Edits to a minibinder against a STAS/SEC14 domain-containing protein

The target is a STAS/SEC14 domain-containing protein from Erythrobacteraceae. Its site combines several loops with an adjoining helical surface.

Target sequence: MAITDRIVSARLNEEHGELHYRCGGLWDEHSIDELFDCLNRASEPLVRARKPIYALGDFTTAMPQVRATAEKIGAHLRNAKEFGLERMAIYGAPILMRMQYKRFAPDVNVEFFDTKGQALNWLREGR

Starting binder, a 65-residue minibinder: MKYTEEEAEKVFQKFKDSPGLSNSPLGKHLIKVYKEMKKDPDFKKYRDALVEMFEKYIELHKLLN

Binder helix 2 runs along target M63 to R67, binder helix 3 faces target P64, L96 and M99, and the loop between them reaches target R103. All structures and binding effects here are a model's predictions, presumably reasonable but not measured. Edits are always to the binder, and each variant is compared with the template, the best design so far.

1. D42A and K56E change a loop aspartate that forms a salt bridge with target R103 and a helix 3 lysine with no steady target contact. Predicted binding is reduced. Neither new residue holds a contact, and binder M37 leaves target Q100. The lost charge pairing may matter, but the edits cannot be separated.

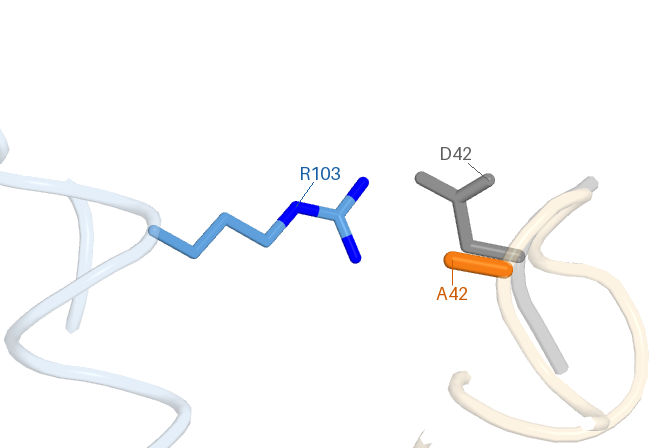
D42A near target R103, with the old side chain gray, the new one orange and the target blue. Each close-up shows one of several predicted models, with close polar atoms joined by dashes; the description keeps to bonds found in a majority of the models.

2. K32W replaces a helix 2 lysine lying against target V66. Y46Q replaces a helix 3 tyrosine that packs on target L96 and M99 and hydrogen-bonds to R103. The variant ranks far worse, with no reliable binding pose. Losing the tyrosine ring or adding tryptophan's bulk could be responsible.

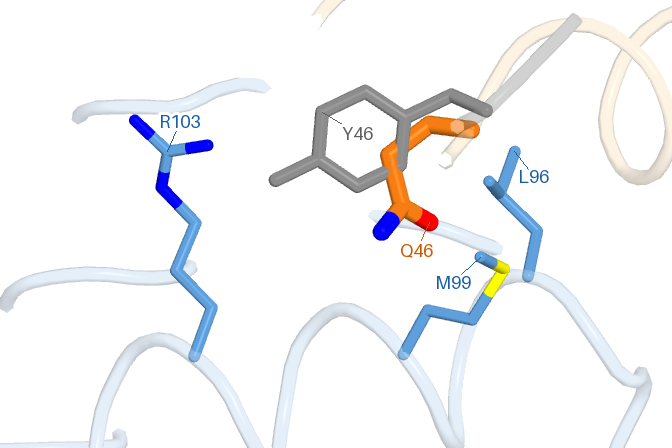
Y46Q laid onto the template's pose, with target L96, M99 and R103.

3. M37H and M53F alter two methionines, the first touching target L96 and Q100, the second target P64 and L96. Predicted binding falls sharply, and the model cannot place the binder with confidence. Rigid rings may fit less easily than flexible chains here, though neither edit is tested alone.

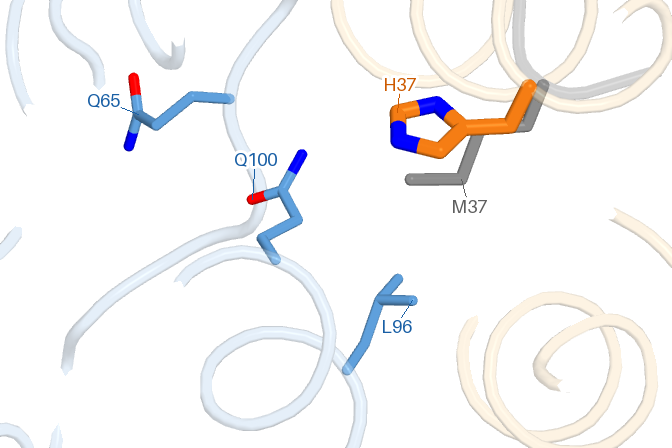
M37H with target Q65, L96 and Q100.

4. L26P changes a leucine early in helix 2 that rests on target T4 and M63. The edit is predicted to diminish binding. Proline keeps both neighbors and adds target I3, while binder M37 loses target Q100. Its constrained backbone may shift the helix.

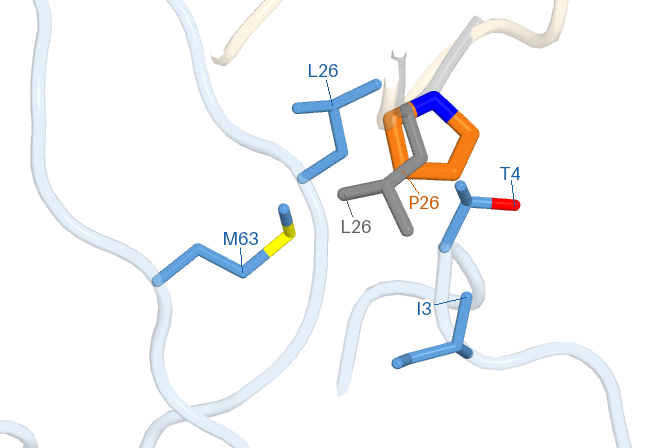
L26P with target I3, T4, L26 and M63.

5. D42N removes the charge from the aspartate paired with target R103. Predicted binding is essentially unchanged. Asparagine only grazes R103, so this salt bridge appears dispensable, and its loss alone probably does not explain variant 1.

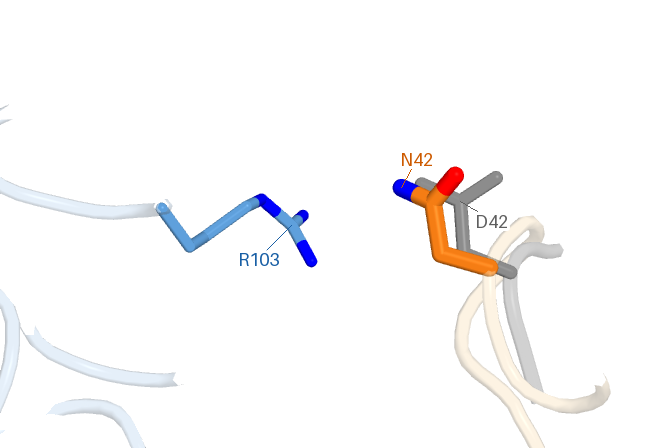
D42N with target R103.

6. V33Q replaces a helix 2 valine seated on target P64 and V66. The variant ranks far worse and has no dependable pose. A polar amide is probably costly to bury against these nonpolar side chains.

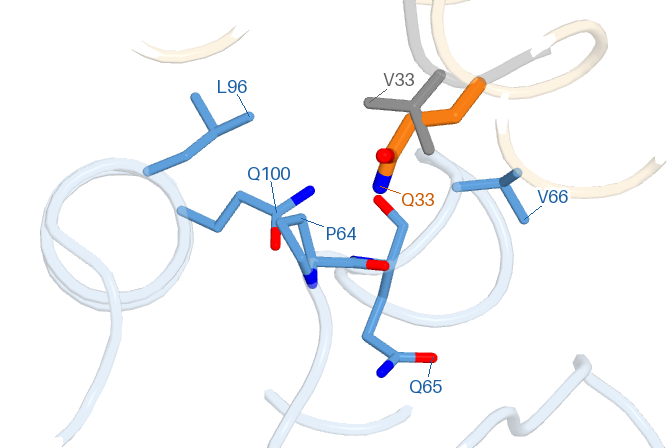
V33Q with target P64, Q65, V66, L96 and Q100.

7. L26V shortens the leucine on target T4 and M63, and M37Y replaces the methionine on target L96 and Q100. Together they are predicted to boost binding, and both enter the template. V26 keeps M63, while binder P25 takes over T4. Y37 packs on L96 and hydrogen-bonds to Q100, although the binder's D42 salt bridge and M53 contact with L96 disappear. Tyrosine plausibly suits this mixed polar and nonpolar spot, but the credit may belong to either edit.

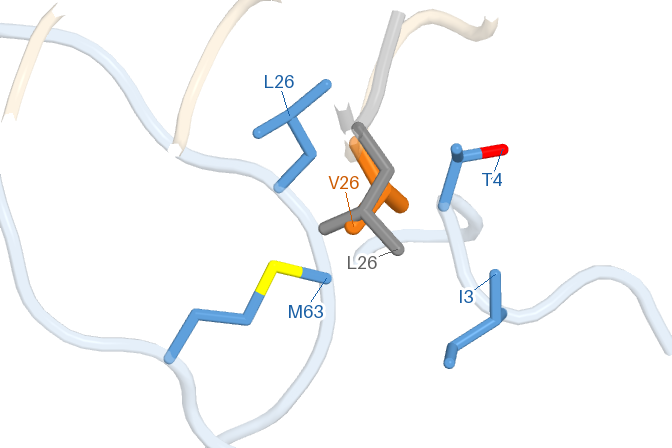
L26V with target I3, T4, L26 and M63.

8. P25F replaces the helix 2 proline on target T4, and K56V a lysine that now brushes target P94. Predicted binding is greatly reduced. F25 meets target L26 instead, V56 makes no lasting contact, and binder Y46 loses target L96. The edits may disturb how the helices sit, weakening packing some distance away.

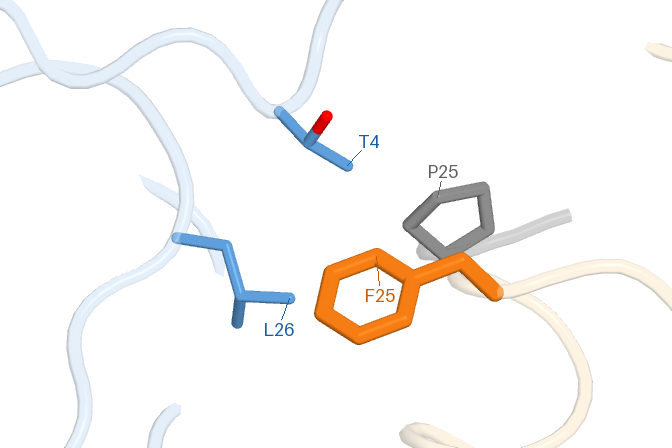
P25F with target T4 and L26.

9. Y46M changes the tyrosine that spans target L96 and M99 and hydrogen-bonds to R103. The variant ranks far worse. Methionine touches M99 and R103 but makes no hydrogen bond, and neither it nor binder Y37 packs on L96. The position seems to need tyrosine's broad ring, its hydroxyl or both.

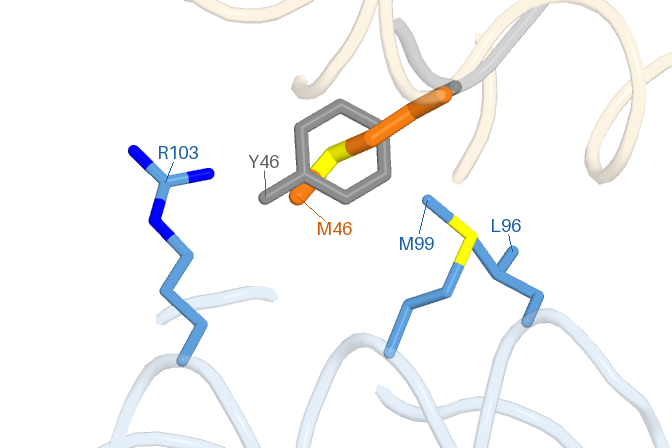
Y46M with target L96, M99 and R103.

10. E36L replaces a helix 2 glutamate that packs on target V66 and hydrogen-bonds to the R67 backbone. K56Q alters the lysine grazing target P94. The pair is predicted to diminish binding severely, and no credible pose emerges. Leucine's side chain cannot hydrogen-bond, a possible cause that is not isolated here.

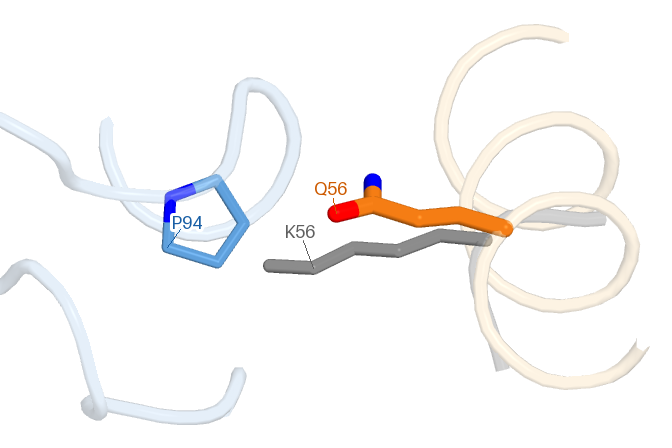
K56Q laid onto the template's pose, with target P94.

11. H29I changes a helix 2 histidine that lies on target L26 and hydrogen-bonds to the P64 backbone. Y57M changes a helix 3 tyrosine lightly touching target I3, A62 and M63. The variant ranks far worse, and its placement is uncertain. Isoleucine cannot supply histidine's hydrogen bond, though the lost tyrosine may also count.

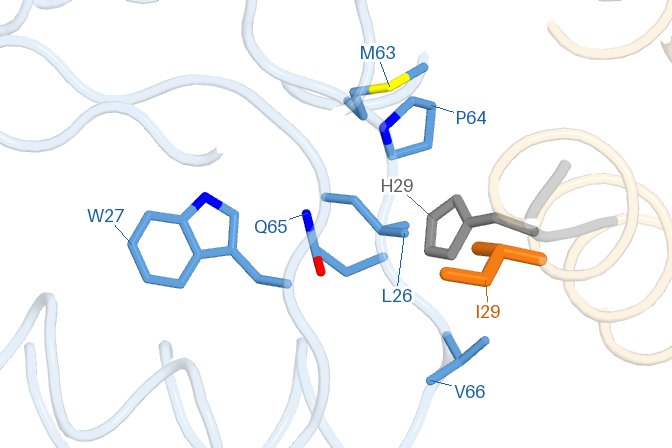
H29I with target L26, W27 and M63 to V66.

12. E36N shortens and neutralizes the glutamate at target V66 and R67, while L60A trims a helix 3 leucine that skims target I3. Predicted binding is much reduced. N36 retains the packing and backbone hydrogen bond, A60 loses touch with the target, and binder Y37 loses target L96. The hydrogen bond alone is apparently not enough, and glutamate's length or charge, or leucine's bulk, may matter.

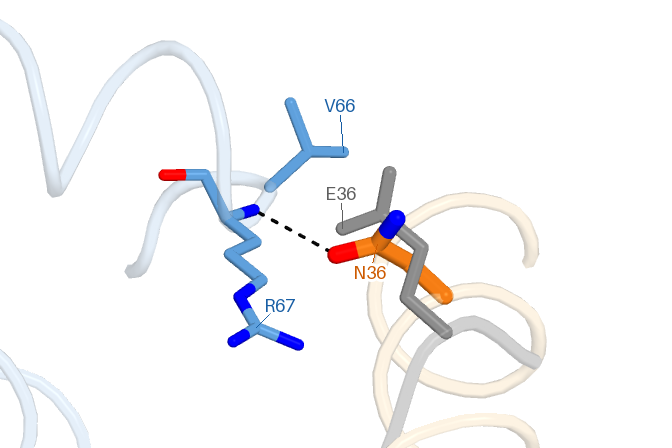
E36N with target V66 and R67.

13. V33I adds a carbon to the valine, which in this template rests on target V66. Predicted binding is improved, and I33 joins the template. Isoleucine covers target P64, Q65 and V66, although binder P25 leaves target T4. It probably fills the space along this loop better while staying nonpolar.

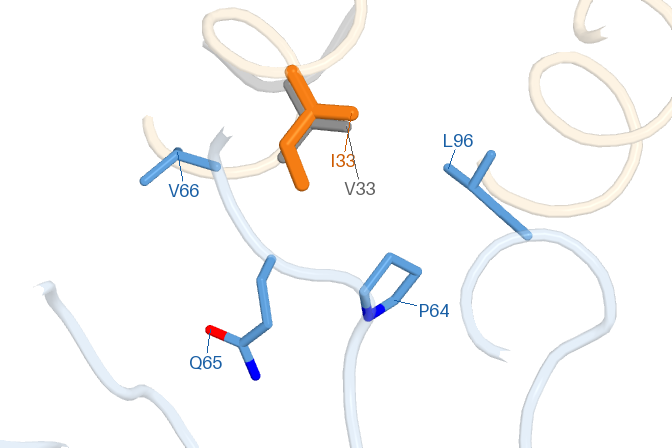
V33I with target P64, Q65, V66 and L96.

14. I33L moves the branch point of the side chain lying across target P64, Q65 and V66. The variant ranks worse. Leucine keeps P64 and V66 but misses Q65, and binder K45 loses the template's contact with target M99. As the two residues are isomers, shape is the likely explanation.

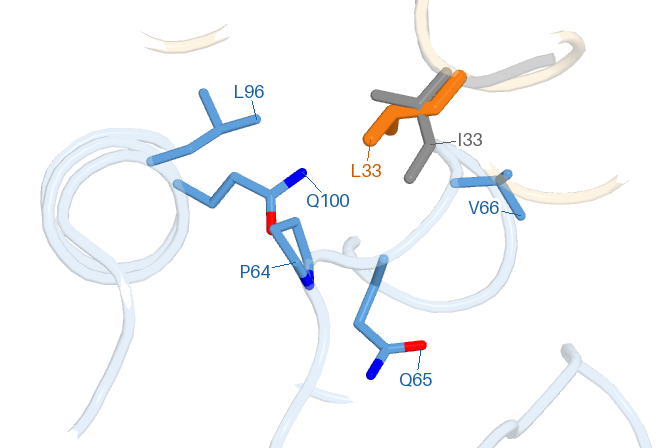
I33L with target P64, Q65, V66, L96 and Q100.

15. H29E replaces the histidine on target L26 and the P64 backbone. E36D shortens the glutamate that packs on target V66 and R67 and bonds to the R67 backbone. Predicted binding drops steeply. E29 keeps L26 but loses the hydrogen bond, while D36 keeps its hold on R67 but loses V66. A carboxylate cannot donate to a backbone carbonyl, and aspartate has less reach, so both edits may contribute.

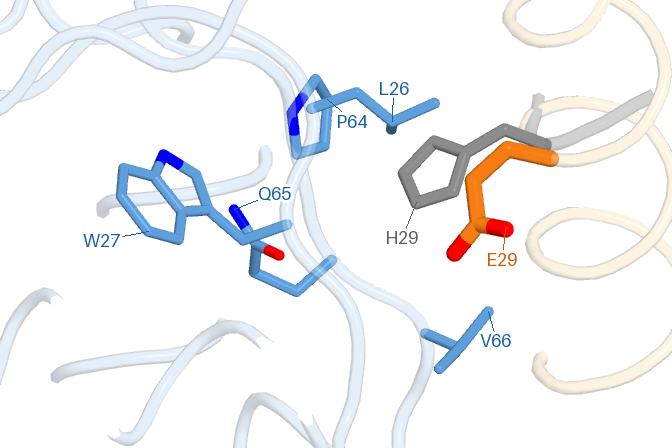
H29E with target L26, W27, P64, Q65 and V66.

16. Y37I replaces the tyrosine that packs on target L96 and hydrogen-bonds to Q100. This is predicted to diminish binding. Isoleucine still touches L96, and binder M53 returns to it, but the Q100 bond and binder K45's contact with target M99 are gone. Nonpolar packing alone seems not to match what tyrosine offers.

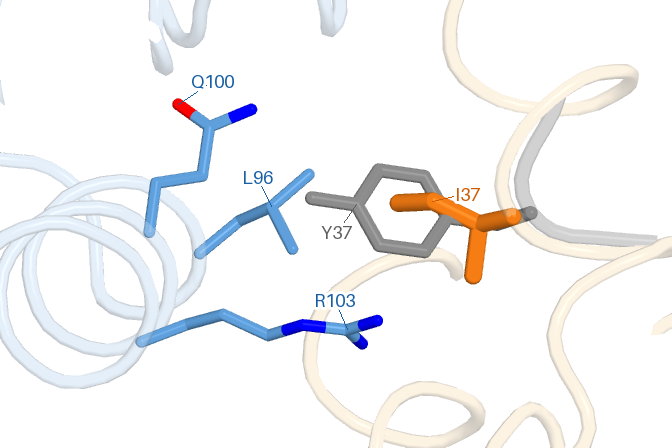
Y37I with target L96, Q100 and R103.

17. H29L alone changes the histidine that rests on target L26 and bonds to the P64 backbone. The variant ranks worse. Leucine preserves the packing without the hydrogen bond, suggesting that this bond is useful, in line with variants 11 and 15.

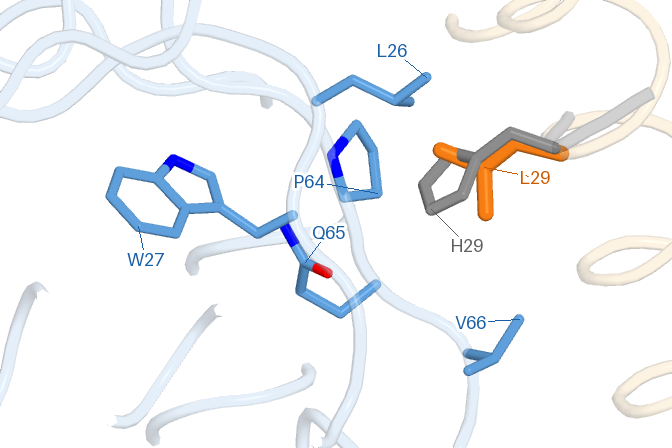
H29L with target L26, W27, P64, Q65 and V66.

The best design is variant 13, carrying L26V, V33I and M37Y. It ranks far better than the start, and its interface is predicted with confidence.

Final sequence: MKYTEEEAEKVFQKFKDSPGLSNSPVGKHLIKIYKEYKKDPDFKKYRDALVEMFEKYIELHKLLN

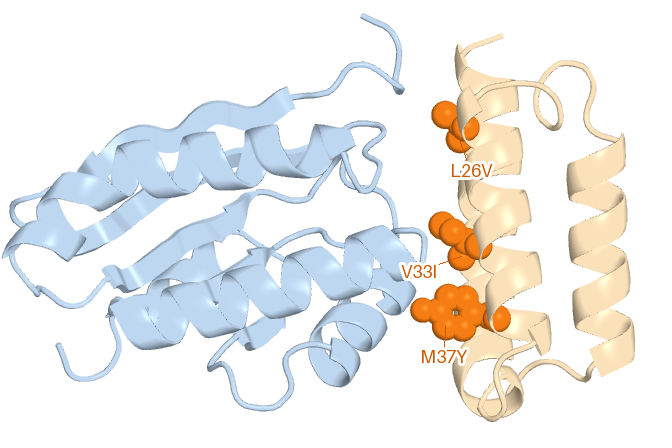
The final complex, with the target pale blue, the binder pale orange and the changed side chains as orange spheres.

The predictions favor a binder whose helix 2 fits closely along target P64 to R67. Binder position 33 does best with isoleucine, ahead of valine and leucine, and fares very poorly with glutamine. On either side, binder H29 and E36 combine packing with hydrogen bonds to the target backbone. Every variant replacing either ranks lower, although E36 is only ever changed alongside another residue.

On the target's helical surface, the predictions favor tyrosines at binder positions 37 and 46, with rings against target L96 and hydrogen bonds to target Q100 and R103, respectively. Binder D40 pairs with target R67 and R103 but is untested, while the charge at binder position 42 appears optional. Valine is accommodated at binder position 26, against target M63. The changes to avoid are proline at 26, a polar side chain at 33, and purely nonpolar replacements for the hydrogen-bonding residues at 29, 37 and 46.